# Mutating a helical minibinder against a glutamyl-tRNA amidotransferase

The target is a glutamyl-tRNA amidotransferase from the Parcubacteria group, possibly a single domain of it.

Target sequence: MALYDTIRQDMTNALKQKDEFRLGVLRMLVAALQNQEIEKHAKLVKSGKEPEPLNDEEVMAVIDRETKKRKEVAMGYEQAGRPDASSQEFAEAKILQMYLPERMHGDELRFAVKALYESVPETDRLQFGKVMQKISENLRGKADMSEVSVVLRELMQAR

Starting binder: GDDDDDEDFWRAARDAGLDEAEWWRIFFAEVRADSERRLRRLRELYRLAREQGSPTDARLFRQAIDELLEEMRRYEAWERLYSQ

The two are predicted to dock like this:
Amino acid sequence: MALYDTIRQDMTNALKQKDEFRLGVLRMLVAALQNQEIEKHAKLVKSGKEPEPLNDEEVMAVIDRETKKRKEVAMGYEQAGRPDASSQEFAEAKILQMYLPERMHGDELRFAVKALYESVPETDRLQFGKVMQKISENLRGKADMSEVSVVLRELMQAR
Amino acid sequence: GDDDDDEDFWRAARDAGLDEAEWWRIFFAEVRADSERRLRRLRELYRLAREQGSPTDARLFRQAIDELLEEMRRYEAWERLYSQ
């Protein structure tokens, strides 16, 4: 099922369940996706091409953009001492992130890196490059490798 | 298909007491209300960034305001096309 179809189905389910918060977030996502589709259609017509719906990569790009907007506002409200407004923006971002590949951060990432480090034979544990290669094989696509590198260096220094 | 998805959605909307015209009226009204709330929030954050002497944050929120205003123009254009 295409990602856009999944989003529409989830909006229908939110309506049936009377989940007003989730319905509101998904309504705004659909509005943003429609804006993107109108823009794509206009560019294709200008180029003499047939209209095409958004593909999954294009849908994910919209979701990424909408998530980032909410996180930036949330950070702004935290700096302004408005935790209630910040919490709402983060809650909206969390719903949107459900449609994206999940990436590890913070304590979840630290736990995963530590577990993989401890799985490396003791003879290799002093060699950053070998440990990083092992961790990279297990976490590529699941975490930002620059964050993994930072966590690993901290872990190895704390020995 | 798409036809099956549309039927499920409109059945759910009718069960909630909304015909298609009323659903779209509410949809555009809610999009406008949400956009206006977000615009107020961004303007507030822009003003605070200016007061605190944070030019990086001020530029960030100014750009977000400009982008939101353009999005709102697109929502209004879409609403007009739907209503013809």

Nothing here is measured in a laboratory: all structures and outcomes are computed predictions.

Candidate 1. Asp2Gln/Glu30Val/Leu45Phe is predicted to destabilize the complex greatly relative to the starting binder, the first running best. Originally, Asp2 in the binder's opening loop lies near the like-charged target Asp5. In helix 2, Glu30 rests against target Arg27, and Leu45 against target Val73, Gly76 and Tyr77. Phenylalanine may fit that patch poorly, but the model cannot place this variant reliably, so its contacts offer no explanation.

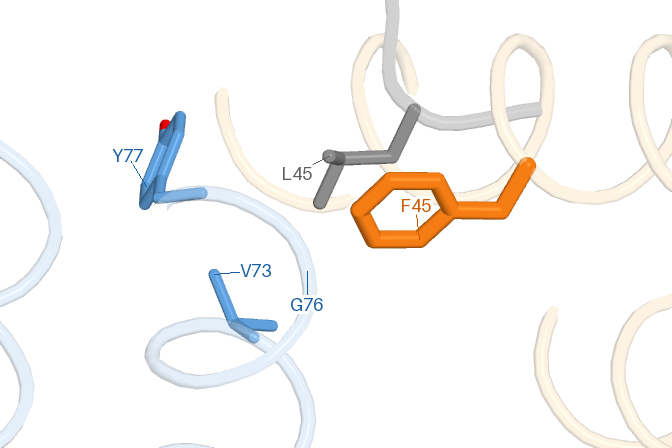
Leu45Phe beside target Val73, Gly76 and Tyr77, with the old side chain gray, the new one orange and target residues blue. The close-ups each come from a single predicted structure, whose polar contacts are dashed; the text follows the consensus of the predictions, so the two can differ.

Candidate 2. One would expect Phe27Tyr/Glu30Arg/Arg38Asn to bind far more weakly than the running best. Binder Phe27 normally lies against target Arg27 and Ala31, while binder Arg38 forms salt bridges with target Glu89 and Glu92. Removing that charge and placing a new arginine near target Arg27 could both be costly, though again no dependable pose emerges.

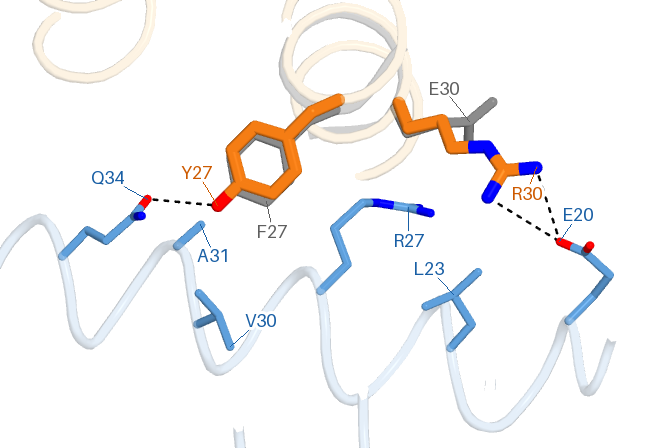
Phe27Tyr and Glu30Arg with target Arg27, Val30, Ala31 and Gln34.

Candidate 3. For Ala12Asp/Phe27Leu/Glu67Arg, the model expects binding to fall sharply. In helix 1, Asp12 meets target Thr12 instead of Leu15 and Lys16, and binder Phe9 loses target Thr12 and Leu15 while gaining Arg8. Leu27 keeps the ring's partners, and Arg67 in helix 3 gains a salt bridge to target Glu72. That gain evidently does not compensate, perhaps for a charge beside a nonpolar patch or a smaller residue at 27.

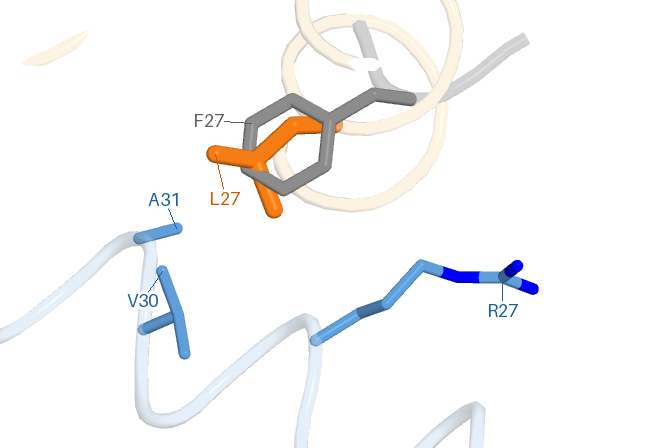
Phe27Leu with target Arg27, Val30 and Ala31.

Candidate 4. Phe27Ala/Arg38Asn/Glu71Arg strongly destabilizes the modelled complex. Ala27 no longer reaches target Ala31, and Asn38 gives up the salt bridges. In helix 3, Glu71 had paired with target Lys69, whereas Arg71 faces the like-charged target Arg65. The binder shifts, and its Tyr75 and Trp78 both leave target Ala31. Lost bulk and mismatched charge are each plausible causes.

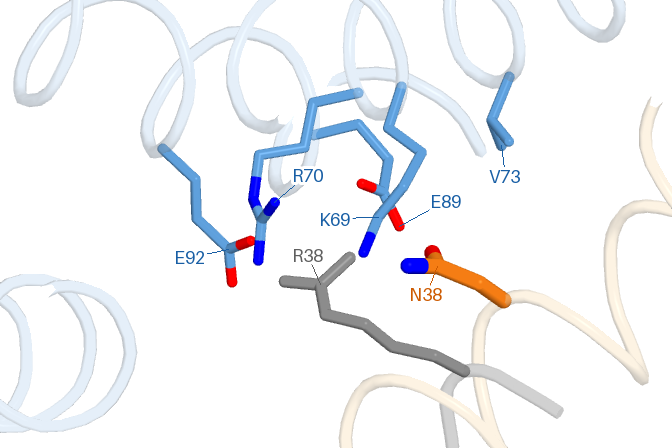
Arg38Asn with target Lys69, Arg70, Val73, Glu89 and Glu92.

Candidate 5. Leu42Arg/Glu44Ala/Phe61Asp is expected to bind much less tightly than the running best. Leu42 only grazes target Val73; arginine lies against it and forms a salt bridge to target Glu72. However, Ala44 forfeits the salt bridge to target Arg82, and Asp61 loses the ring's light contact with target Glu72 and Gly76. An aspartate so near a glutamate may also be repelled.

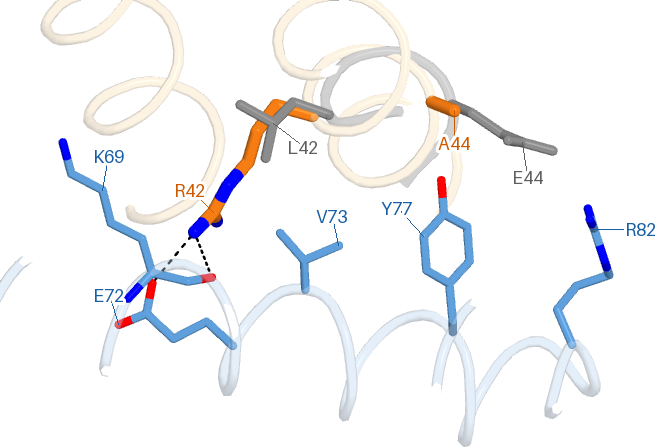
Leu42Arg and Glu44Ala with target Lys69, Glu72, Val73, Tyr77 and Arg82.

Candidate 6. With Phe27Tyr/Leu60Phe/Arg74Tyr, predicted binding drops steeply. Tyr27 hydrogen-bonds to target Gln34 and the backbone of Ala31, while Phe60, like leucine, rests on target Glu72. Tyr74 touches target Asn35 and Ile38 but cannot replace the arginine's salt bridge to target Glu39. Binder Trp78 also loses target Ala31. The new hydrogen bonds may not repay the lost ion pair and nonpolar contact.

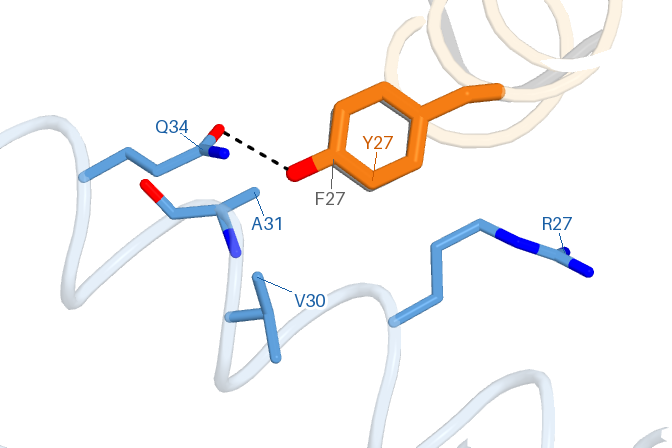
Phe27Tyr with target Arg27, Val30, Ala31 and Gln34.

Candidate 7. The computed outcome of Arg38Gln/Phe61Asn/Tyr75Ile is a much less stable complex. Neutral Gln38 merely brushes target Val73 and Glu89, and Asn61 finds no lasting partner. Tyr75 had covered target Ala31 and Asn35, whereas isoleucine scarcely reaches Ala31, which binder Trp78 also leaves. Although binder Glu30 gains a salt bridge to target Arg27, the shorter side chains probably leave too much surface uncovered.

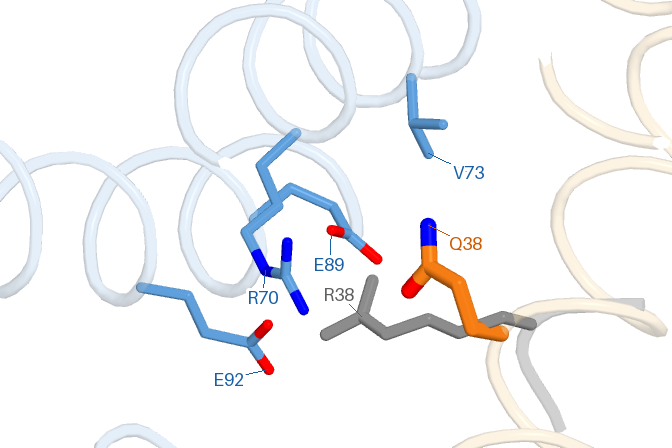
Arg38Gln with target Arg70, Val73, Glu89 and Glu92.

Candidate 8. One would expect Asp2Ile/Glu30Gly/Phe61Trp to bind more tightly than the running best. Ile2 exchanges an unfavorable charge pairing for contact with target Arg8, and the backbone of binder Gly1 hydrogen-bonds to target Arg8 and Glu37. Gly30 largely withdraws from target Arg27. Trp61 settles against target Glu72, Val73 and Gly76, where phenylalanine made only glancing contact. The broader ring is an attractive explanation, but its contribution is not isolated. All three mutations are carried forward.

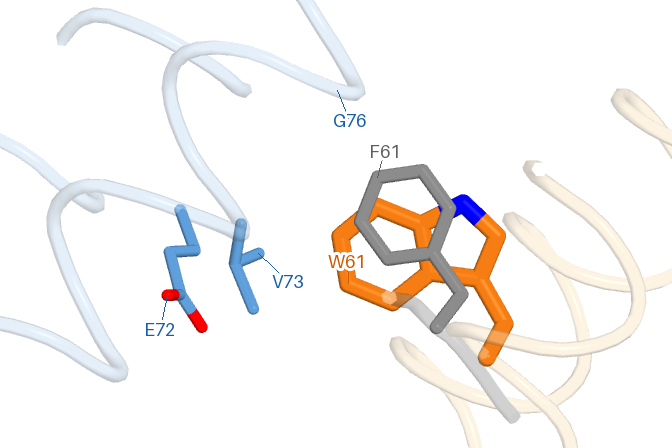
Phe61Trp with target Glu72, Val73 and Gly76.

Candidate 9. For Ala16Leu/Leu48Tyr/Leu60Phe, the model expects binding to rise. Leu16 in helix 1 adds target Leu15 to the alanine's contact with Lys16, although binder Leu18 loses Leu15. Tyr48 extends a marginal contact with target Ala80 to cover Gln79 too, hydrogen-bonding to its backbone. Phe60 reaches target Glu72, which leucine no longer holds in the running best. Larger side chains seem to fill out the edges of the interface, and this candidate becomes the running best.

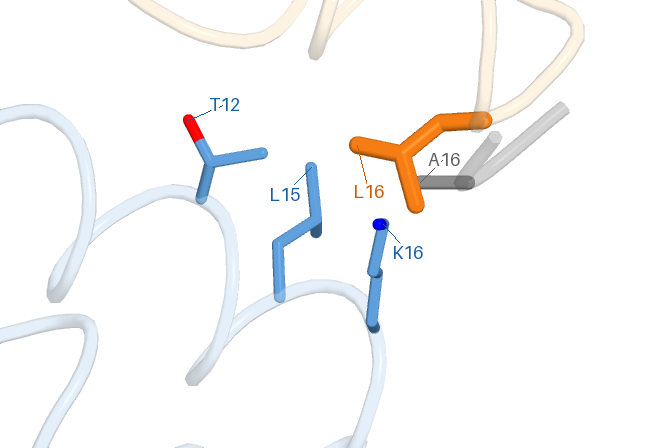
Ala16Leu with target Thr12, Leu15 and Lys16.

Candidate 10. Phe27Met/Leu45Asn/Tyr75His is predicted to destabilize the complex severely. Phe27 now spans target Met11, Arg27 and Val30, but methionine retains only Arg27. Polar Asn45 keeps target Tyr77 while losing Val73 and Gly76. His75 still touches target Ala31 and hydrogen-bonds to target Asn35. The binder moves and its Arg41 leaves target Tyr77, suggesting that the nonpolar contacts help seat helix 2.

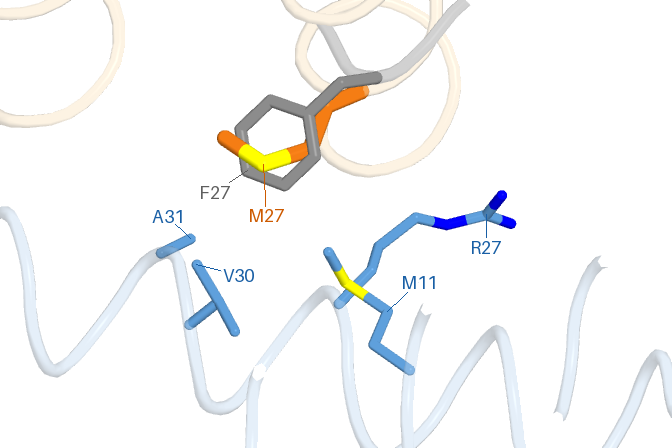
Phe27Met with target Met11, Arg27, Val30 and Ala31.

Candidate 11. Gly1Ser/Ala12Ile/Glu67Asp is expected to bind about as tightly as the running best, which is retained. Ser1 loses the backbone hydrogen bonds to target Arg8 and Glu37, so these appear dispensable. Ile12 touches target Thr12 just as alanine does, and neither acid at binder position 67 engages the target consistently.

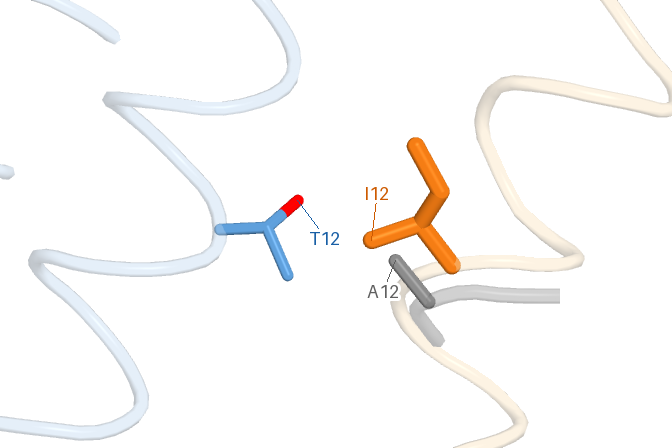
Ala12Ile beside target Thr12.

Candidate 12. For Phe9Met/Leu45Arg/Tyr48Phe, computed binding falls a long way. Met9 keeps target Arg8 and Met11 and adds Val30. Arg45 loses target Val73 and Gly76 and brings positive charge near target Arg82. Phe48, lacking the hydroxyl, lets go of target Gln79 and Ala80. Nearby, binder Arg41 loses its salt bridges to target Glu89 and Glu92. As with phenylalanine and asparagine, the result is consistent with position 45 favoring a compact aliphatic residue.

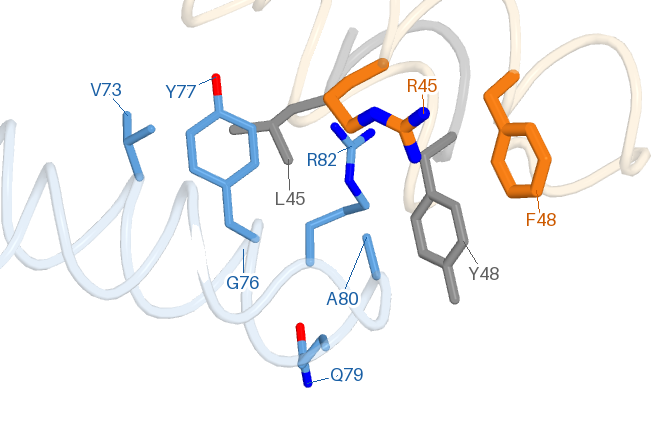
Leu45Arg and Tyr48Phe with target Val73, Gly76, Tyr77, Gln79, Ala80 and Arg82.

Candidate 13. Phe9Leu/Asp15Gln/Tyr48Met leaves the predicted stability of the complex essentially unchanged, and the running best stands. Leu9 touches target Arg8, Met11 and Val30, while Gln15 drops a faint contact with target Lys16. Met48 holds target Ala80 but not Gln79. Unless gains such as binder Asp5 pairing with target Arg8 mask a cost, neither the ring at 9 nor the hydrogen bond from 48 is essential. This casts further suspicion on Arg45 in candidate 12.

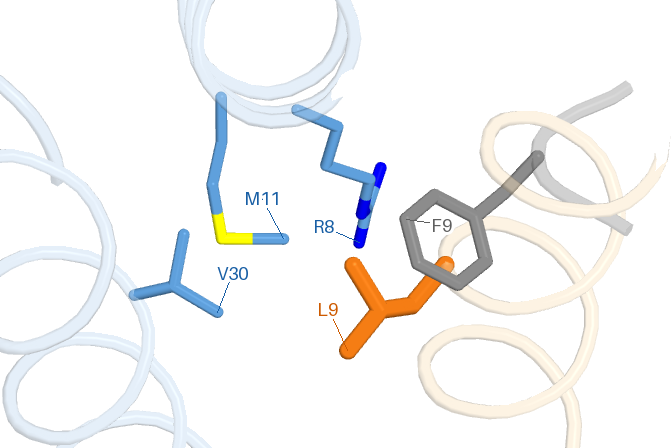
Phe9Leu with target Arg8, Met11 and Val30, the old binder laid onto the new pose.

Candidate 14. One would expect Ile2Asp/Gly30Glu/Phe60Ala to bind more weakly than the running best. Asp2 loses the isoleucine's light contact with target Gln34 and Glu37, and Ala60 cannot reach target Glu72. Glu30 forms a salt bridge with target Arg27, yet binder Phe27 trades target Met11 for Ala31, and binder Leu16 loses target Lys16. Trp61 remains, so the residues at 2, 30 and 60 collectively matter as well.

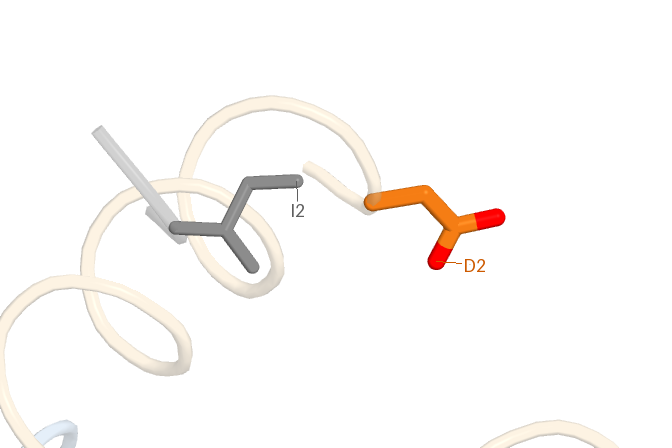
Ile2Asp, with the old binder laid onto the new pose and no target residue close enough to draw.

Candidate 15. For Leu16Gln/Arg38Leu/Arg41Leu, the model expects binding to fall. Gln16 hydrogen-bonds to the backbone of target Leu15 but loses Lys16. Arg38 by now lies against the like-charged target Arg70 without salt bridges, and leucine there makes little contact. Leu41 touches target Val73, Tyr77 and Glu89 but sacrifices the arginine's salt bridges to Glu89 and Glu92, and binder Tyr48 loses target Gln79. Nonpolar contact seems a poor substitute for charge at this acidic patch.

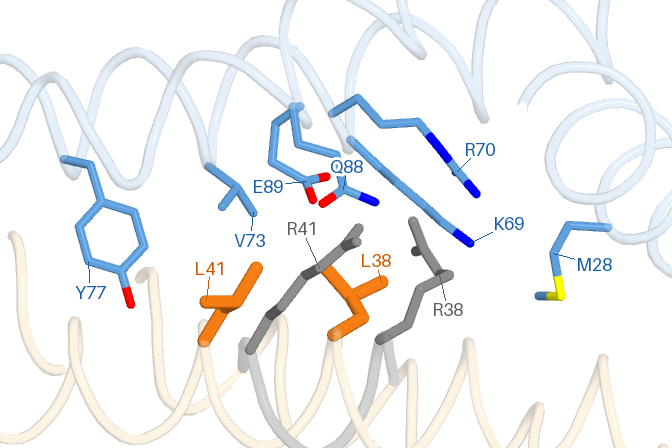
Arg41Leu and Arg38Leu with target Arg70, Val73, Tyr77 and Glu89.

The best design overall is candidate 9, carrying Asp2Ile/Ala16Leu/Glu30Gly/Leu48Tyr/Leu60Phe/Phe61Trp. It is predicted to bind more tightly than the start, with a confidently modelled interface.

Final binder: GIDDDDEDFWRAARDLGLDEAEWWRIFFAGVRADSERRLRRLRELYRYAREQGSPTDARFWRQAIDELLEEMRRYEAWERLYSQ

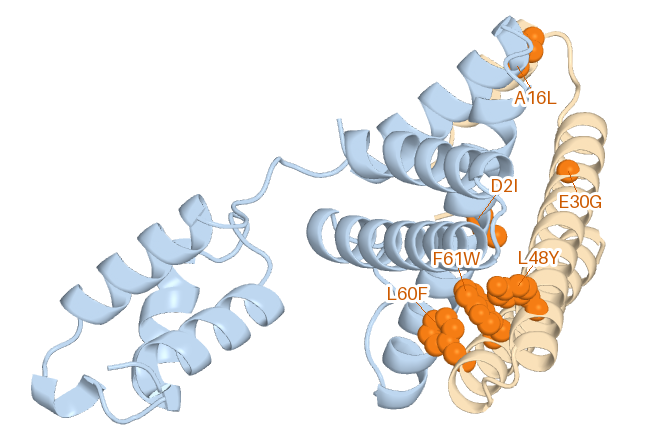
The whole final complex, with the target pale blue, the binder pale orange and side chains that differ from the start as orange spheres.

What this target wants must be inferred from grouped mutations, since none is tested alone. The predictions favor nonpolar coverage in two regions. In one, binder Phe27 lies against target Met11, Arg27 and Val30, with binder Tyr75 and Trp78 over target Ala31. In the other, binder Leu45 meets target Val73, Gly76 and Tyr77, with large aromatics at binder 60 and 61 beside target Glu72. Leucine at binder 16 suits target Leu15 and Lys16, and tyrosine or methionine at binder 48 suits target Ala80.

Around these regions, the predictions favor complementary charges: binder Arg41 for target Glu89 and Glu92, binder Glu44 for target Arg82, binder Glu71 for target Lys69, and binder Arg74 for target Glu39. Binder positions 1, 9, 12, 15 and 67 tolerate some variation. Every candidate replacing binder Phe27, Arg38, Leu45 or Tyr75 fares worse, although the final contacts of Arg38 do not explain why it should matter. The predictions also argue against small polar residues at binder 61, and against giving up established nonpolar contact to gain a salt bridge or hydrogen bond.